# Editing an antibody Fv against ribosomal protein uL24

The target is large ribosomal subunit protein uL24 from Ruthia magnifica subsp. Calyptogena magnifica.

Target sequence: MKKIKLNDEVIIITGKNKDSTGAVIKVLDSKVLVEGLNLAKKHVRSNPNAGVTGGITEIEVPLAVSNVAIYNSATKKADRVGIRTNKDGIKERFFKSNNEVIV

Starting heavy and light chains, each numbered sequentially: VH: EVTLKESGPALVKPTQTLTLTCTFSGFSVPADSLIFGWIRQPPGKALEWLANIKPKNKKNYNPSLKNRLTISKDTSKNQVVLTMTNMDPVDTATYYCARVWVRSLEVWGQGTMVTVSS VL: DIQMTQSPSSLSASVGDRVTITCLASEDIEEYLAWYQQKPGKAPKLLIYAADNLQSGVPSRFSGSGSGTDYTLTISSLQPEDFATYYCQQGFLYPWTFGGGTKVEIK

This is the structural model for those sequences.
């Protein structure tokens, strides 16, 4: 079971984006895309046949998963992910600081 | 409870500049990390995305509006502001602010109707 | 710009029917697709995000599916309160774009 998953709220713990939070919108092997953070400009070429107008847009550049932590909205701090078995016998993630389930 | 509320004039004359303010509250993430968007809907028509504002004052605008739009965020006042210049009767619509989450519009304000008429 | 073609533009169905609404993107949008419900005089409400994720508080009779360019919203058993207009939206590339809407009327 991965500790950081798609749609998690994470906080950046190192680098130029430190202390910013955002949703994980893509998970790669050892990297994640975090919505709104670590942006770079991308030139999109026109493609009239596909209806693509072209221009300049911004995309999230992948961040190393080691540079993010789960964000605990109740404590408003970075937290660690624990893994436990719930009453139905299914593994679930939880916030180590307050034992709340990570959904 | 998370809330968003749009405010601004209900009537604007052609060529005037529209300024809309969205007041937000109740979010559990830092305000500087919140992403907001503006969307409009002409009466009886589909929704049209206008602009987003992202962390570190990064912005995206609908290019069909030819640089008529300016978006800003003031986290000290919990406000997002949209300015739209050179208003025209075709800009008559309900204007919404929304919280962006996972490239979707997760939470919407109630909307404010703006009529552009002489 | 990515065009979103939504079909049908309107439909009528009976309570209990399975309703399917289709959204076609002009290019691959990598599952960055949302579905909204809008009742008359109200703001849209998010139903589905990232193609198939049910938003908190949305009834489980709503589901999303699809990939690439083809996406579907399904209402497994239509209820009287599901009378509304439904919109899809791509969040892959700017400008973000919406489908034209599907008006669902209950017979």
């Amino acid at each position: 079971m991965k500790k950081i998953k798609l749609n998690d709220e994470v906080i950046i713990i190192t680098g130029k984006n430190k202390d910013s939070t955002g949703a994980v919108i893509k998970v790669l092997d050892s990297k994640v895309l975090v919505e709104g953070l670590n942006l770079a400009k991308k030139h999109v070429r026109s493609n009239p046949n596909a209806g693509v107008t072209g221009g300049i847009t911004e995309i999230e550049v992948p961040l190393a998963v080691s540079n993010v932590a789960i964000y605990n909205s109740a404590t408003k701090k970075a937290d660690r992910v624990g893994i436990r078995t719930n009453k139905d016998g299914i593994k679930e993630r939880f916030f180590k600081s307050n034992n709340e389930v990570i959904v | 409870e998370v809330t968003l509320k749009e405010s601004g004039p209900a009537l604007v004359k052609p060529t005037q500049t529209l300024t809309l303010t969205c007041t937000f509250s109740g979010f559990s993430v830092p305000a500087d990390s919140l992403i907001f968007g503006w969307i409009r809907q002409p009466p009886g028509k589909a929704l049209e995305w206008l602009a987003n504002i992202k962390p570190k004052n990064k912005k995206n605008y609908n290019p069909s509006l030819k640089n008529r739009l300016t978006i800003s965020k003031d986290t000290s006042k919990n406000q997002v502001v949209l300015t739209m210049t050179n208003m025209d009767p075709v800009d008559t619509a309900t204007y919404y602010c929304a919280r962006v989450w996972v490239r979707s519009l997760e939470v919407w304000g109630q909307g404010t109707m703006v009529t552009v008429s002489s | 710009d990515i065009q979103m073609t939504q079909s049908p533009s309107s439909l009528s169905a009976s309570v209990g029917d399975r309703v399917t609404i289709t959204c076609l993107a002009s290019e691959d949008i990598e599952e960055y697709l949302a579905w909204y419900q809008q009742k008359p005089g109200k703001a849209p409400k998010l139903l589905i995000y990232a193609a198939d994720n049910l938003q908190s508080g949305v009834p489980s009779r709503f589901s999303g599916s699809g990939s690439g360019t083809d996406y579907t919203l399904t209402i497994s058993s239509l209820q009287p309160e599901d009378f509304a207009t439904y919109y899809c939206q791509q969040g892959f590339l700017y400008p973000w774009t919406f489908g034209g809407g599907t008006k669902v009327e209950i017979k």

All structures and outcomes here are computed rather than measured, with each edit's effect inferred from how a model rates the predicted interface.

## The loops around the target's middle stretch

What happens when heavy K54Y in CDR-H2 and light Y94P in CDR-L3 are made together? Predicted binding is far stronger, and both edits are carried forward. Heavy K54 touches target L39 and forms a salt bridge with target E58. The tyrosine gives up that bridge and lies across target G36 and L39. Light P94 rests against target T57, which the old tyrosine only grazes, and heavy N60 now meets target E58 and hydrogen-bonds to its backbone. A closer fit may explain the gain, but neither edit can be credited alone.

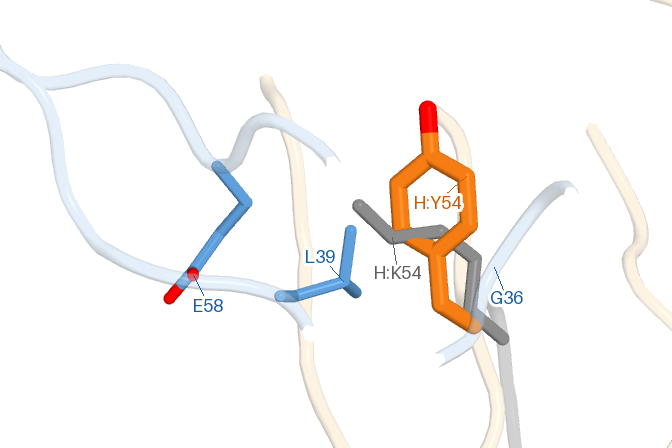
Heavy K54Y, with the old side chain in gray, the new one in orange, and target G36, L39 and E58 in blue. Only one of the repeated predictions is pictured each time, with dashes for its possible hydrogen bonds; some don't hold up in repeat predictions, and the text doesn't count them.

How does heavy R103N in CDR-H3 fare? It underperforms the best design so far by a wide margin in silico and is dropped. The arginine leans on target I25, makes a backbone hydrogen bond to target E35 and pairs with target E60. Asparagine is shorter and neutral, so lost reach and charge are plausible causes, though the model cannot place this variant reliably enough to show its contacts.

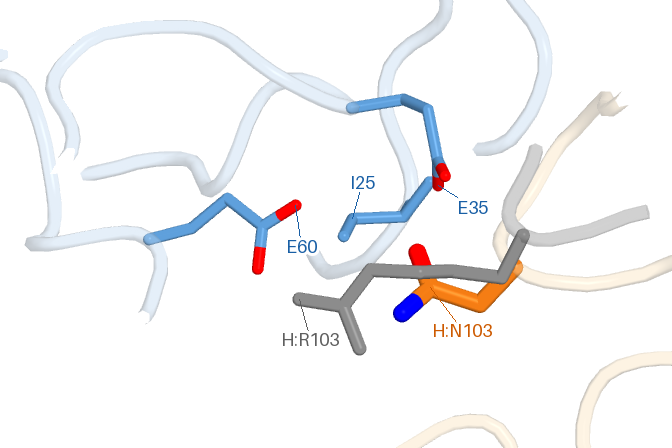
Heavy R103N beside target I25, E35 and E60.

What follows from heavy S33P in CDR-H1 with light E30G in CDR-L1? Predicted affinity is much lower, and neither edit is kept. Proline cannot donate the hydrogen bond that serine makes to the backbone of target T21, and glycine removes the salt bridge to target K26. Hydrogen bonds from heavy S28 to target Y71 and heavy W101 to target E9 also disappear. Either edit, or both, could be responsible.

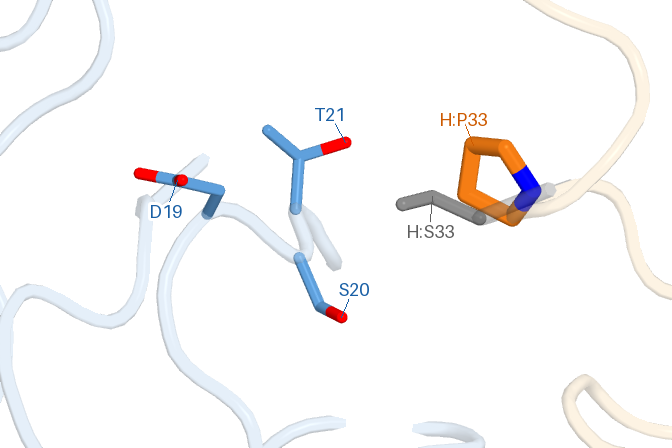
Heavy S33P near target D19, S20 and T21.

What does heavy Y54G do? This design is expected to be a weaker binder, so tyrosine stays. With no side chain, glycine leaves target G36 and L39, and a new salt bridge between heavy K58 and target E58 does not compensate. The ring appears useful, although this step does not compare it with the original lysine.

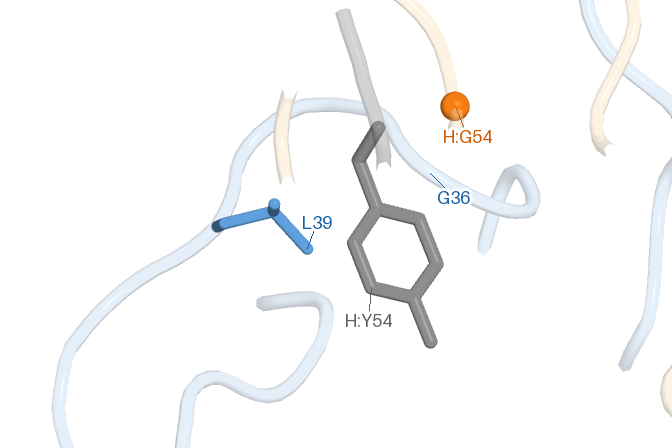
Heavy Y54G with target G36 and L39.

How do heavy S33N and the CDR-H3 edit heavy V102L perform together? Predicted binding is about the same, and the pair is not adopted. Asparagine still hydrogen-bonds to target T21. Leucine keeps valine's contact with target N7 and its backbone bond to target E35, and it reaches target A23 as heavy W101 loses hold of target A23 and E9. Gains and losses may cancel.

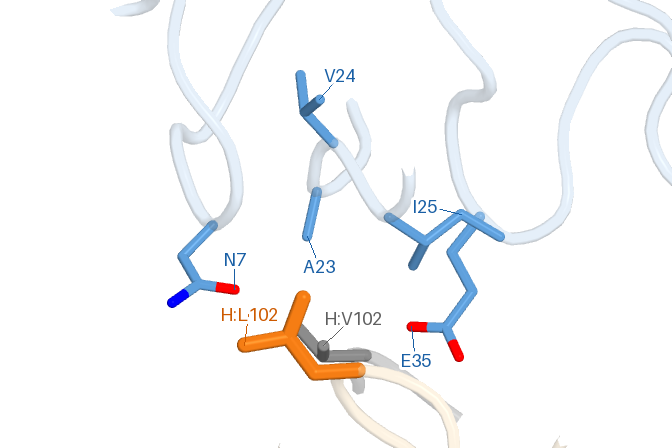
Heavy V102L among target N7, A23, V24, I25 and E35.

What about heavy P55L in CDR-H2 with heavy R99Y in CDR-H3? The pair underperforms in silico and is set aside. Leucine touches target G36 and L37 just as proline does, and neither residue at heavy position 99 holds a lasting target contact. Heavy W101 loses its hydrogen bond to target E9, but the edited residues' own contacts do not explain the result. Altered loop shape is one possibility.

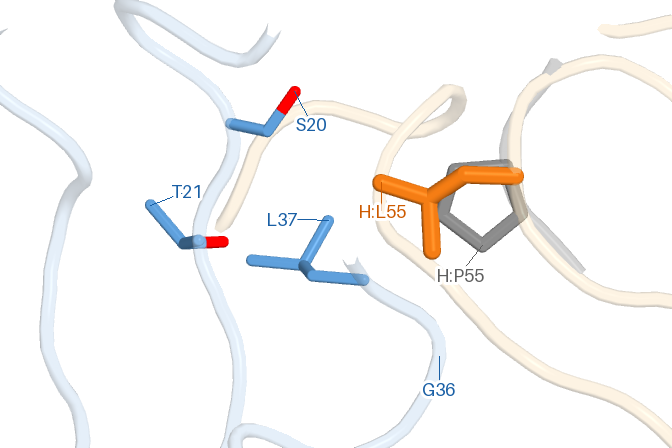
Heavy P55L near target S20, T21, G36 and L37.

## The strands carrying target I25, E58 and E60

What is the effect of light Y32M in CDR-L1? Predicted affinity hardly moves, and tyrosine is retained. The tyrosine lies against target I25 and hydrogen-bonds to its backbone, whereas methionine lacks the hydroxyl and only brushes that residue. This suggests that a modelled hydrogen bond can be dispensable.

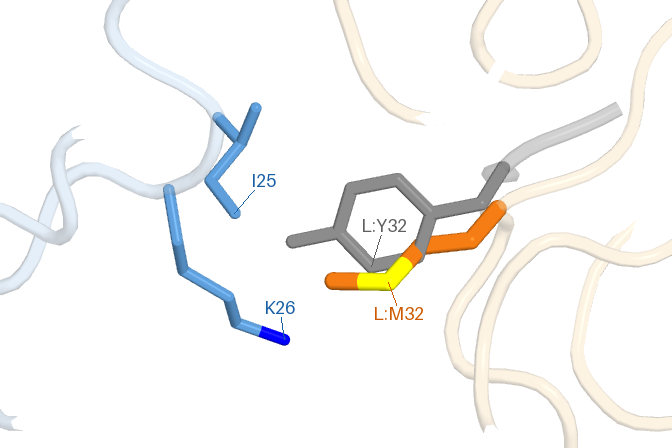
Light Y32M next to target I25 and K26.

How does the design respond to heavy N60S in CDR-H2? Predicted binding is weaker, so the edit is dropped. Asparagine sits against target E58 and bonds to its backbone, while serine makes no consistent contact. Serine is also polar, but it is probably too short to reach the strand.

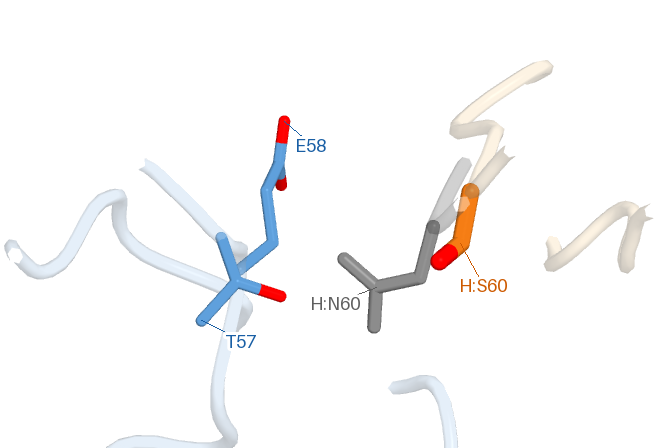
Heavy N60S beside target T57 and E58.

Where does heavy R103K leave the design? It is about level with the best design so far in silico, and arginine stays. Lysine preserves the contact with target I25, the backbone bond to target E35 and the salt bridge with target E60. Set beside the asparagine result, this suggests that the position needs a long, positive side chain, and that either basic residue serves.

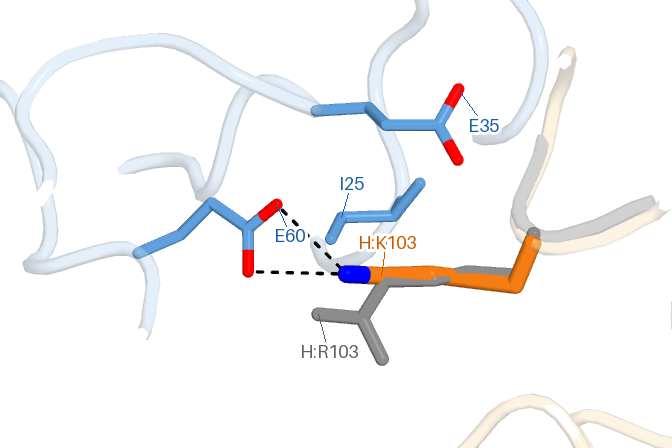
Heavy R103K with target I25, E35 and E60.

What comes of heavy N60H? The variant is expected to be a weaker binder and is not kept. Histidine retains the hydrogen bond to the backbone of target E58 but loses asparagine's close fit against that residue. Farther away, heavy W101 shifts from target E9 and A23 toward target N7. Since serine loses the same close fit, size and shape seem to matter here alongside hydrogen bonding.

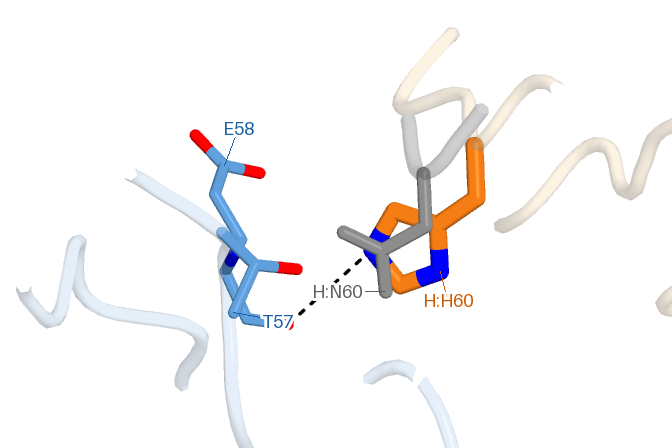
Heavy N60H alongside target T57 and E58.

## The patch at target N7 and E9, and the surrounding surface

What does heavy W101R in CDR-H3 bring? It outperforms in silico and becomes part of the best design so far. Tryptophan hydrogen-bonds to target E9 and touches target A23. Arginine keeps the latter contact, forms a salt bridge with target E9, and hydrogen-bonds to both the side chain and backbone of target N7. Neighbouring heavy V102 also settles against target L6 and I25. A flexible, positive donor probably suits this polar, acidic patch better than a bulky ring does.

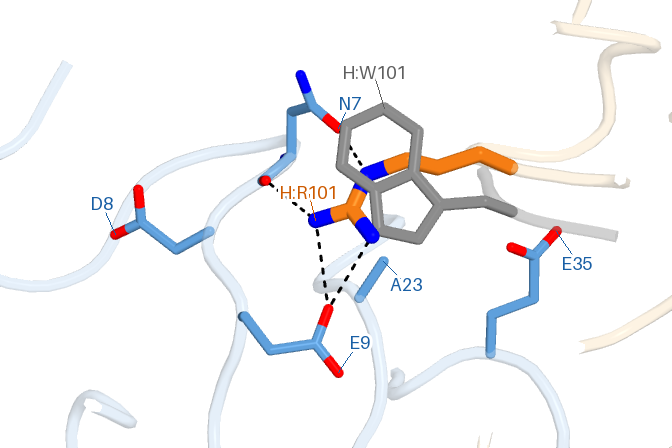
Heavy W101R among target N7, D8, E9, A23 and E35.

How does heavy K58R in CDR-H2 compare? Predicted affinity is essentially unchanged, so lysine remains. Both residues touch target L39, and arginine turns a simple contact with target E58 into a salt bridge. Meanwhile heavy Y54 comes away from target G36 and L39, and heavy S33 loses its bond to the backbone of target T21. These losses may offset the new ion pair.

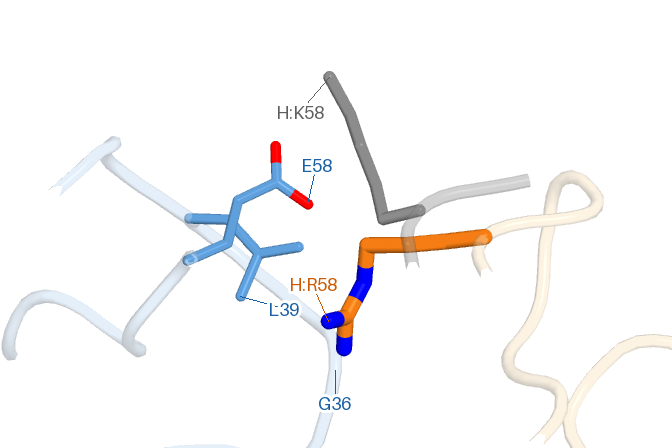
Heavy K58R near target G36, L39 and E58.

What does light Y32M do now that heavy R101 is present? Predicted binding again stays about the same, and the edit is not carried forward. Methionine only skims target I25 and K26, without tyrosine's bond to the target backbone. Seeing this in both backgrounds supports the view that the tyrosine is replaceable.

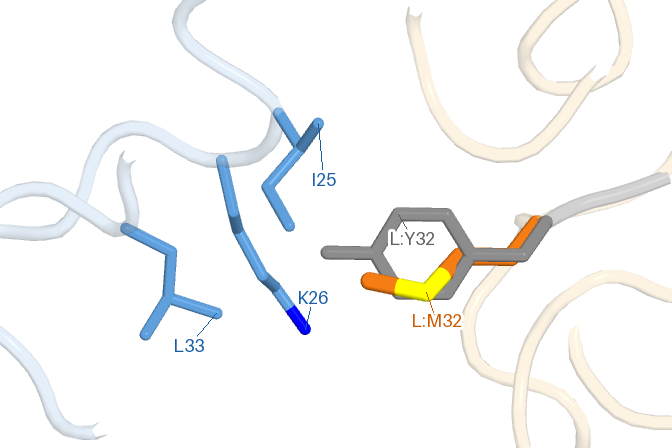
Light Y32M with target I25, K26 and L33.

What happens with heavy R101G? Predicted affinity is lower, and arginine stays. Glycine gives up the interactions with target N7, E9 and A23, leaving only a faint touch on target E35. This step supports a direct role for the side chain, although glycine may also loosen the loop.

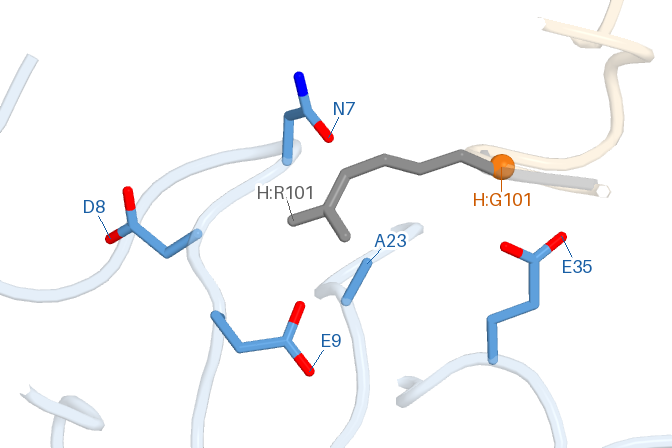
Heavy R101G beside target N7, D8, E9, A23 and E35.

How do heavy V100A and heavy R101K, adjacent in CDR-H3, fare together? They roughly match the best design so far in silico and are not adopted. Alanine loses only valine's marginal contact with target E35. Lysine reproduces arginine's hydrogen bonds to target N7, salt bridge with target E9 and contact with target A23. Heavy R99 also pairs with target E9, perhaps balancing the loss of heavy Y54's contacts.

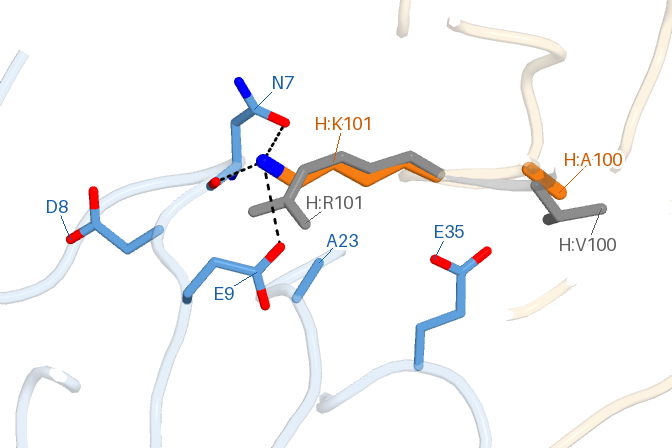
Heavy R101K and V100A near target N7, D8, E9, A23 and E35.

And if heavy R101K is paired with heavy I35V in CDR-H1? The design is expected to bind about as well as the best design so far, which stays in place. The shorter valine scarcely reaches target E35, where isoleucine fits closely. Lysine still hydrogen-bonds to target N7 and touches target A23, but here it lacks the salt bridge to target E9. That particular bridge may therefore be optional.

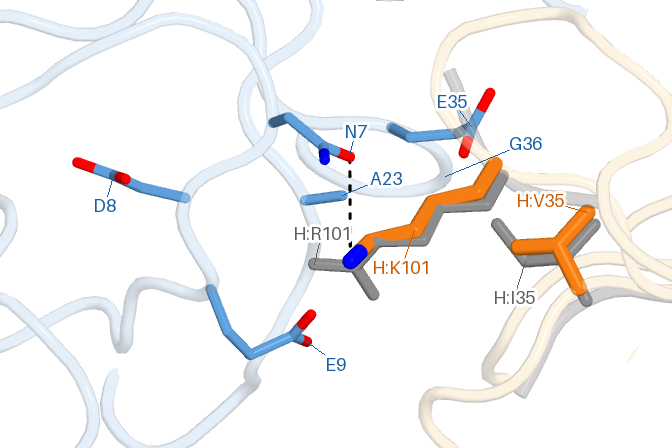
Heavy R101K and I35V with target N7, D8, E9, A23, E35 and G36.

## The whole interface

The best design overall carries heavy K54Y, heavy W101R and light Y94P. Its predicted binding is far stronger than that of the starting design, and its interface is modelled with confidence.

Final sequences: VH: EVTLKESGPALVKPTQTLTLTCTFSGFSVPADSLIFGWIRQPPGKALEWLANIYPKNKKNYNPSLKNRLTISKDTSKNQVVLTMTNMDPVDTATYYCARVRVRSLEVWGQGTMVTVSS VL: DIQMTQSPSSLSASVGDRVTITCLASEDIEEYLAWYQQKPGKAPKLLIYAADNLQSGVPSRFSGSGSGTDYTLTISSLQPEDFATYYCQQGFLPPWTFGGGTKVEIK

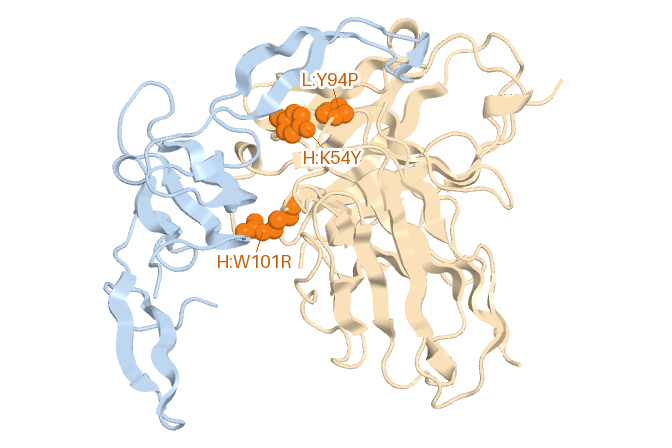
The final complex, with the target in pale blue, the binder in pale orange, and side chains that differ from the start as orange spheres.

The predictions favor long, positive side chains at heavy positions 101 and 103. The former faces target N7, E9 and A23, and the latter spans target I25, E35 and E60. Arginine or lysine serves at either, while heavy 102 between them holds target E35 through its backbone as valine or leucine.

In CDR-H2, they favor asparagine at heavy 60 against target E58, and tyrosine at heavy 54 over target G36 and L39, in company with light P94 against target T57. On the less certain evidence of paired edits, they also favor keeping a hydrogen-bonding side chain at heavy 33 for target T21 and an acidic one at light 30 for target K26. Light 32 accepts methionine as well as tyrosine.

The changes to avoid, according to the predictions, are asparagine at heavy 103, glycine at heavy 54 or 101, serine or histidine at heavy 60, heavy S33P combined with light E30G, and heavy P55L combined with heavy R99Y.